# Swaps in a minibinder against an archaeal transglutaminase-like protein

The target is a transglutaminase-like domain-containing protein from Archaea.

Target sequence: MNLRTLWSAVARWTPWVFVAPRRYVGRGTKWGTFDFESWTERYEWREDEWNGWFDVARTPGETVEAETGDCEDYALVAASWALARGRTPVGLGFCFTSRLPVPRHAIAYDRDRVYSSGEVREESVDAFLDRTEYTWALRRRLA

Starting binder: MTRDEKVANVLIRLIDLLKEQGRLNEEARENGEVDEEEMEEVRRKMEELAKEVGMTYEELMQTIMDYLDEDGYASEEGAEAFLDEMRKAFN

Co-folded model of the target and the binder:
Amino acid sequence: MNLRTLWSAVARWTPWVFVAPRRYVGRGTKWGTFDFESWTERYEWREDEWNGWFDVARTPGETVEAETGDCEDYALVAASWALARGRTPVGLGFCFTSRLPVPRHAIAYDRDRVYSSGEVREESVDAFLDRTEYTWALRRRLA
Amino acid sequence: MTRDEKVANVLIRLIDLLKEQGRLNEEARENGEVDEEEMEEVRRKMEELAKEVGMTYEELMQTIMDYLDEDGYASEEGAEAFLDEMRKAFN
């Protein structure tokens, strides 16, 4: 029995949005010079009709241009900026409201902030969960 | 059964449950709503499986995430650390 092969299969069957953030997060020094603070004030959140295991149709650059998106779109822009700013640890959080293993919200976090659908607060993920309806968050650390 | 055989048994059942969860998620995406009964049953089975290795569902899912590389693959280092975590349950 090859346990390494079984582990690889576990990884394969875990949803890509949780396992391959490199494909969705912007990289490069341009993200560090991006005026995120001004941009986030203009950002308009819109509710996606279905937001199961992270249905991303846009790059972070496209979301920046549009100044609107769902919770995943915002989290990816925020994480891209926070990474380029060296605000580590930086990650994504997928939040749950019930026993159902279906995330209802996506956030970004860094060493001292949570980024949620256009709001930036100096708090931990645990503090964010305590003040919202979300009972638990699955975290995918980027750096 | 040996320790590694017990771990293998857990992993095989975990893979089956992840496939079922993924199928239900795709159906929910297509239909615009989740089948709550089927999804709760998958959650319950995942919780019982996690208990066999001394974890909650949330801890098991987080442990999986913690040992993937940035491209979503199992690195050699991550694989051994993950497997060592699983082995702890069976001494």

All structures and binding effects here are computed estimates that only experiments could confirm.

## Glu58Tyr + Leu83Tyr

Q: What's the likely effect of Glu58Tyr + Leu83Tyr on the starting binder, our first reference?

A: Likely a large loss in predicted binding. Tyr58 rests against target Trp136 as glutamate did, but Tyr83, in binder helix 4, gives up leucine's contact with target Leu3. Binder Asp4 and Val7 also lose Leu3, suggesting that the ring fits this corner poorly.

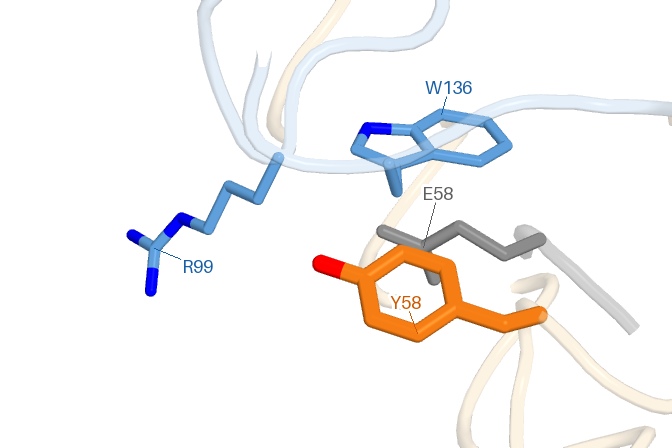
Glu58Tyr near target Arg99 and Trp136, with the old side chain gray, the new one orange and target residues blue. Only one of the repeated predictions is pictured each time, with dashes for its possible hydrogen bonds; the text counts only contacts that most of the models share.

## Leu14Glu + Ala74Trp

Q: Before I order Leu14Glu + Ala74Trp, does it hurt binding?

A: Yes, predicted binding suffers badly. Leu14 in binder helix 1 covers target Val10, whereas Glu14 finds no stable partner, plausibly because a charge suits that nonpolar patch poorly. In the binder's loop, Trp74 simply keeps alanine's partner, target Trp7.

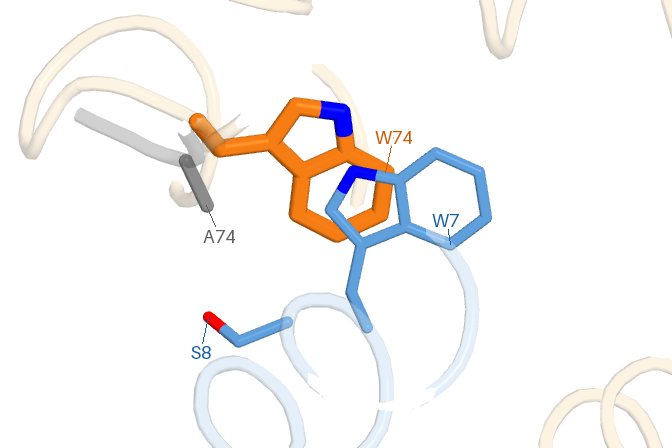
Ala74Trp beside target Trp7 and Ser8.

## Ala8Gln + Lys19Arg

Q: Does Ala8Gln + Lys19Arg favour or disfavour binding?

A: It disfavours predicted binding. In helix 1, Gln8 reaches target Leu6, which alanine only grazed, and Arg19 stays on target Trp13. Binder Gln21 loses target Trp53, but the swaps' own contacts do not explain the decline.

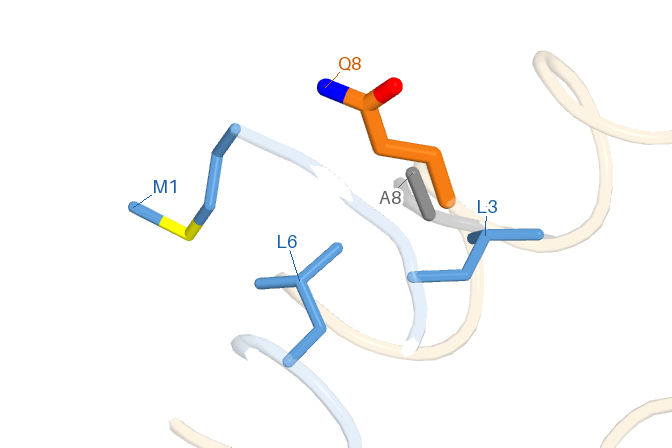
Ala8Gln with target Met1, Leu3 and Leu6.

## Leu11Gln + Tyr57Arg

Q: What's the likely effect of Leu11Gln + Tyr57Arg?

A: A large loss in binding is predicted. Binder position 11 trades target Leu6 for Met1, while Arg57 in helix 3 keeps target Trp136 and adds a hydrogen bond to the target's Arg99 backbone. The binder shifts, shedding other contacts with target Leu3 and Leu6, so Leu11 may help seat helix 1.

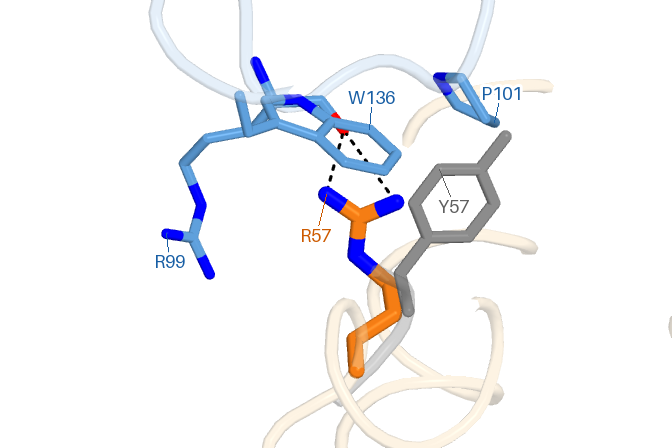
Tyr57Arg with target Arg99, Pro101 and Trp136.

## Leu68Asn + Ala79Tyr

Q: Before Leu68Asn + Ala79Tyr goes on the order sheet, does it hurt binding?

A: Yes, modelled binding drops sharply. The binder's loop residue Leu68 touches target Trp7, Ala11 and Val19; asparagine keeps only Ala11, adding a backbone hydrogen bond to target Arg140. Tyr79 extends beyond target Trp7 to Leu3 and Arg4, but binder Glu80 loses its Arg4 salt bridge. The additions apparently cannot repay the losses.

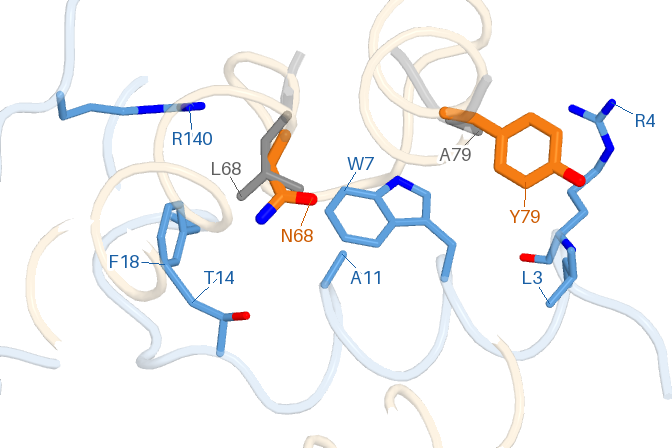
Leu68Asn + Ala79Tyr amid target residues including Arg4, Trp7, Ala11 and Arg140.

## Gln21Ile + Met39Arg

Q: Is Gln21Ile + Met39Arg favourable or unfavourable for binding?

A: Strongly unfavourable, by prediction. Binder Gln21 lies against target Trp53 and Pro101, while isoleucine only brushes target Pro15 and Pro101. Arg39 in helix 2 retains target Leu100 and Val102 but loses Pro101, so both swaps may loosen the hold on this nonpolar loop.

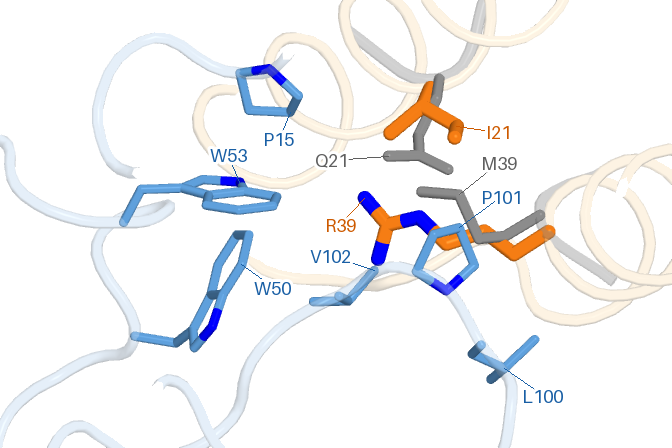
Gln21Ile + Met39Arg near target Trp53, Leu100, Pro101 and Val102.

## Ile64Met + Gly72Ala

Q: What's the likely effect of Ile64Met + Gly72Ala?

A: A steep loss in binding is expected. The binder repositions, and Met64 in helix 3 keeps target Val10 but exchanges Trp7 for Leu6 and Trp13. Ala72 loses glycine's backbone hydrogen bond with target Val19, perhaps because the binder's loop needs glycine's flexibility.

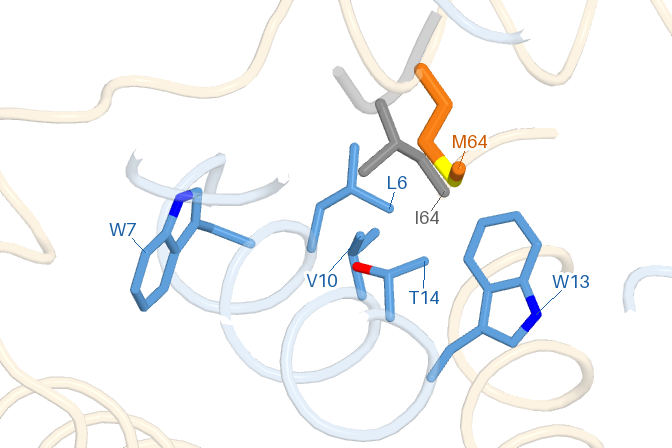
Ile64Met near target Leu6, Trp7, Val10 and Trp13.

## Lys19Tyr + Phe82Trp

Q: Before I order Lys19Tyr + Phe82Trp, will binding suffer?

A: No, the prediction is essentially neutral. Binder position 19 moves from target Trp13 to Ala9 and Arg12, and position 82 from target Trp7 to Leu6. The binder settles differently, with new contacts seemingly offsetting lost ones. The starting binder remains the reference.

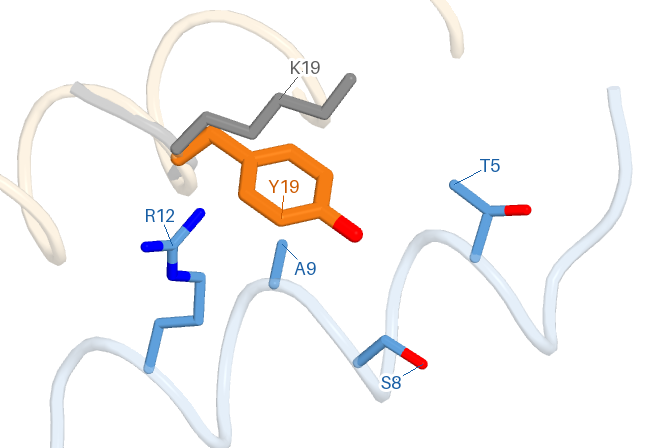
Lys19Tyr near target Ala9 and Arg12, with the old binder overlaid on the new pose.

## Ile15Thr + Gln21His

Q: Does Ile15Thr + Gln21His favour or disfavour binding?

A: It favours predicted binding, and both helix 1 swaps enter the reference. His21 preserves contact with target Trp53 and Pro101 and adds a hydrogen bond to the Pro101 backbone. The smaller Thr15 keeps target Ala9 and trades Leu6 and Val10 for Trp13, while binder Leu11 picks up Val10. A ring that both packs and hydrogen-bonds may suit position 21, though neither swap is tested alone.

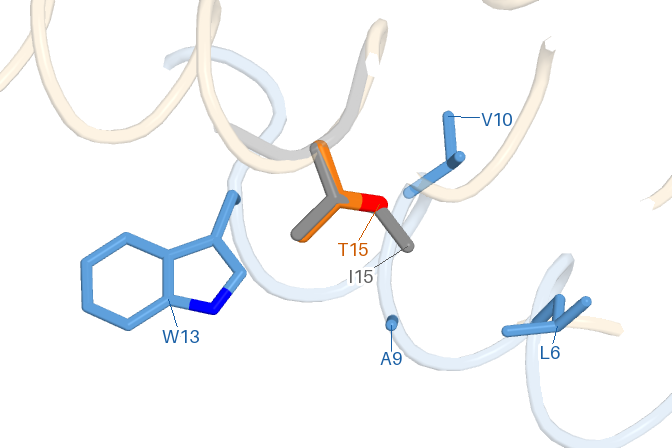
Ile15Thr with target Leu6, Ala9, Val10 and Trp13.

## Gly72Asp + Ala74Glu

Q: What's the likely effect of Gly72Asp + Ala74Glu?

A: The prediction is a loss in binding. Gly72 only skims the target in this reference, and Asp72 makes no lasting contact. Glu74 leaves alanine's place on target Trp7 and Ser8 for a salt bridge with target Arg4. The binder shifts, suggesting that small residues seat this loop better.

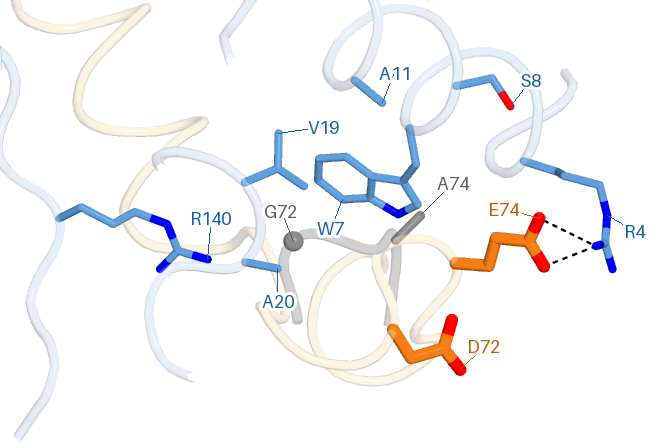
Gly72Asp + Ala74Glu amid target residues including Arg4, Trp7, Ser8 and Val19.

## Glu36Trp + Arg43Glu

Q: Before I order Glu36Trp + Arg43Glu, does it hurt binding?

A: Yes, computed binding suffers greatly. In helix 2, Trp36 keeps target Leu100 and adds Arg104, while Glu43 removes a positive charge near target Arg99 and trades Pro101 for Leu100. That looks attractive, but binder Met39 also loses Pro101 and binder Val34 loses target Val102, which may matter more.

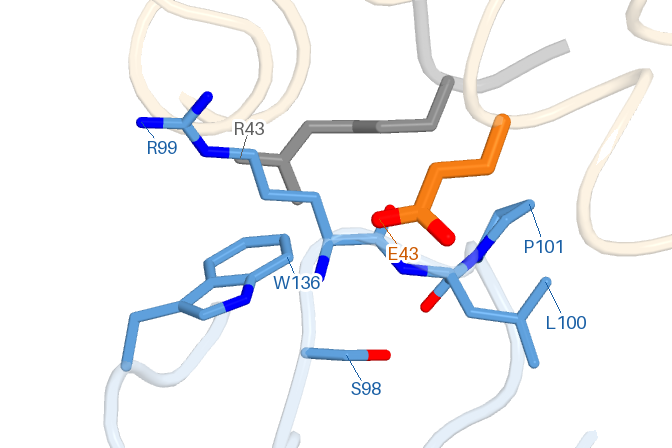
Arg43Glu near target Arg99, Leu100 and Pro101.

## Glu70Tyr + Arg87Ile

Q: Does Glu70Tyr + Arg87Ile work for or against binding?

A: Heavily against, in the model. In the binder's loop, Tyr70 touches target Arg22 and Leu142 but lacks glutamate's salt bridge and backbone hydrogen bond with Arg22. Ile87 gives up only a glancing contact with target Leu3, making the lost charge pair the likelier cause.

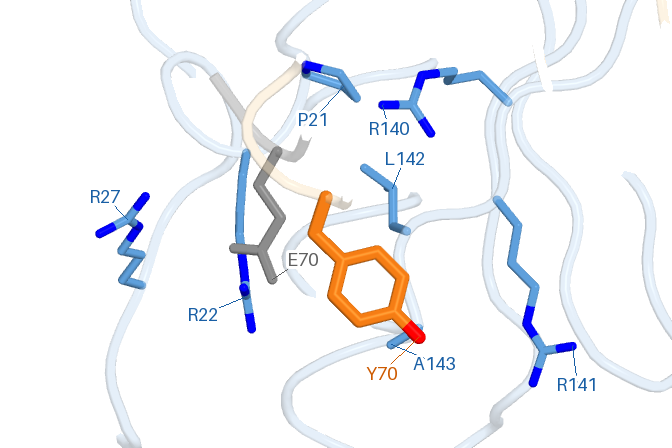
Glu70Tyr near target Arg22, Arg27 and Leu142.

## His21Gln + Met65Glu

Q: What's the likely effect of His21Gln + Met65Glu?

A: A loss in binding is predicted. Gln21 still touches target Pro101 but loses the hydrogen bond to it and the contact with target Trp53. Glu65 in helix 3 keeps target Leu138 and Arg140, adding Phe18 and an Arg140 salt bridge. Losing histidine may be costly, as may placing a charge among nonpolar residues.

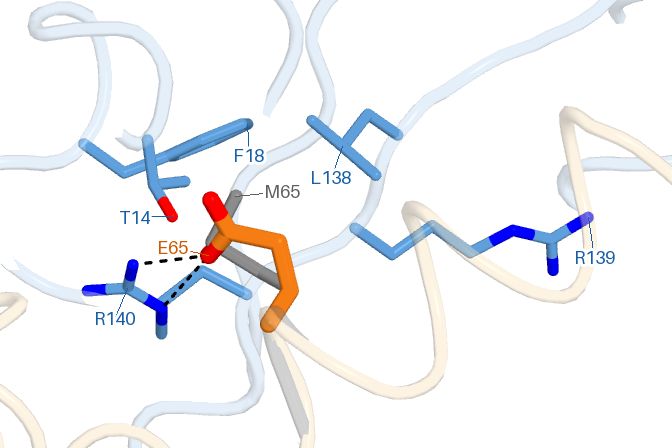
Met65Glu near target Phe18, Leu138 and Arg140.

## Glu40Asp + Glu70Arg

Q: Before Glu40Asp + Glu70Arg goes on the order sheet, does it hurt binding?

A: Yes, a large loss is expected. Asp40 in helix 2 exchanges a salt bridge with target Arg99 for contact with Leu100. Arg70 hardly meets target Arg22, and binder Glu70's bonds to it vanish along with binder Asp71's salt bridge, consistent with repulsion between like charges.

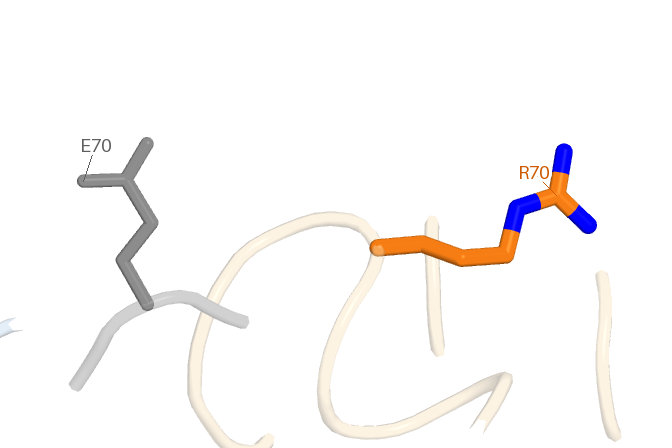
Glu70Arg with the old binder overlaid on the new pose and no target residue near enough to draw.

## Glu58Ala + Asp71Asn

Q: Does Glu58Ala + Asp71Asn favour or disfavour binding?

A: It strongly disfavours predicted binding. In the reference, Glu58 leans on target Trp136 and Asp71 pairs with target Arg22. Shortening one and neutralising the other could weaken both sites, but the variant cannot be placed reliably, so its contacts are unknown.

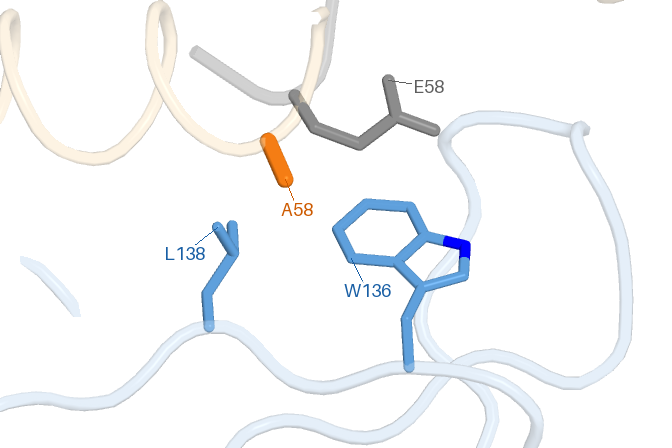
Glu58Ala with target Trp136 and Leu138.

## Val34Leu + Glu40Ala

Q: What's the likely effect of Val34Leu + Glu40Ala?

A: A gain in binding is expected, and both swaps join the reference. Leu34, in a binder loop, touches target Val102 more lightly than valine did, and Ala40 drops the salt bridge with target Arg99. Binder Leu68 gains target Val19 elsewhere, but the local contacts do not explain the improvement.

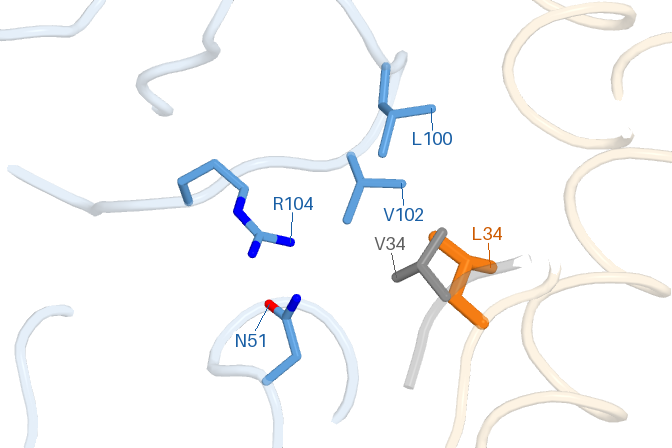
Val34Leu with target Asn51, Leu100, Val102 and Arg104.

## Glu76Asp + Phe82Tyr

Q: Before I order Glu76Asp + Phe82Tyr, does it hurt binding?

A: Yes, predicted binding falls steeply, and the reference stands. Both helix 4 positions keep their target partners, Arg4 for Asp76 and Trp7 for Tyr82. However, binder Tyr67 loses Trp7, and binder Glu70 and Asp71 each lose a bond to target Arg22, so the damage may be indirect.

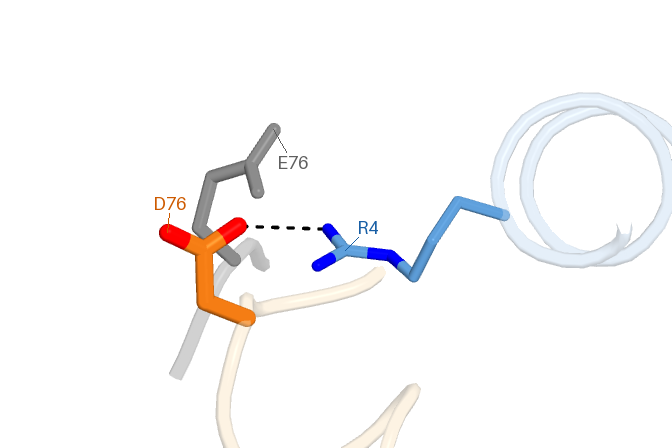
Glu76Asp beside target Arg4.

## Ile15Thr + Gln21His + Val34Leu + Glu40Ala

The best design carries these four swaps and is predicted to bind far better than the start.

Final sequence: MTRDEKVANVLIRLTDLLKEHGRLNEEARENGELDEEEMAEVRRKMEELAKEVGMTYEELMQTIMDYLDEDGYASEEGAEAFLDEMRKAFN

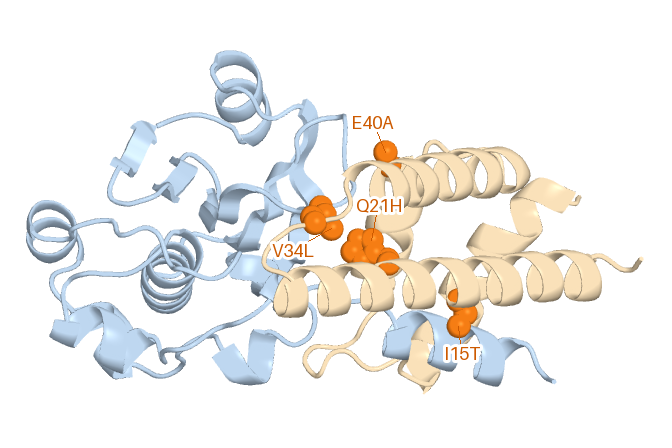
The final complex, with the target pale blue, the binder pale orange and the changed side chains as orange spheres.

## What this target wants from a binder

Because swaps come in pairs, preferences at single positions are inferences. The predictions favour nonpolar cover for the target helix bearing Leu3, Leu6, Trp7 and Val10, supplied by binder Leu11, Leu14, Ile64, Leu68 and Leu83. Around target Pro101 they favour packing from binder Met39 and Arg43, and a hydrogen-bonding His21 accompanied by Thr15. Binder Tyr57 and Glu58 cover target Trp136.

The predictions also favour acidic binder residues at 70 and 71, facing target Arg22 and Arg27, and glutamates at 76 and 80, facing target Arg4. The salt bridge from binder position 40 appears dispensable.

They argue against making the binder's interface leucines polar, enlarging its Gly72, Ala74 or Ala79, or removing the negative charges at 70 and 71. An added salt bridge or hydrogen bond does not reliably compensate for disturbed packing.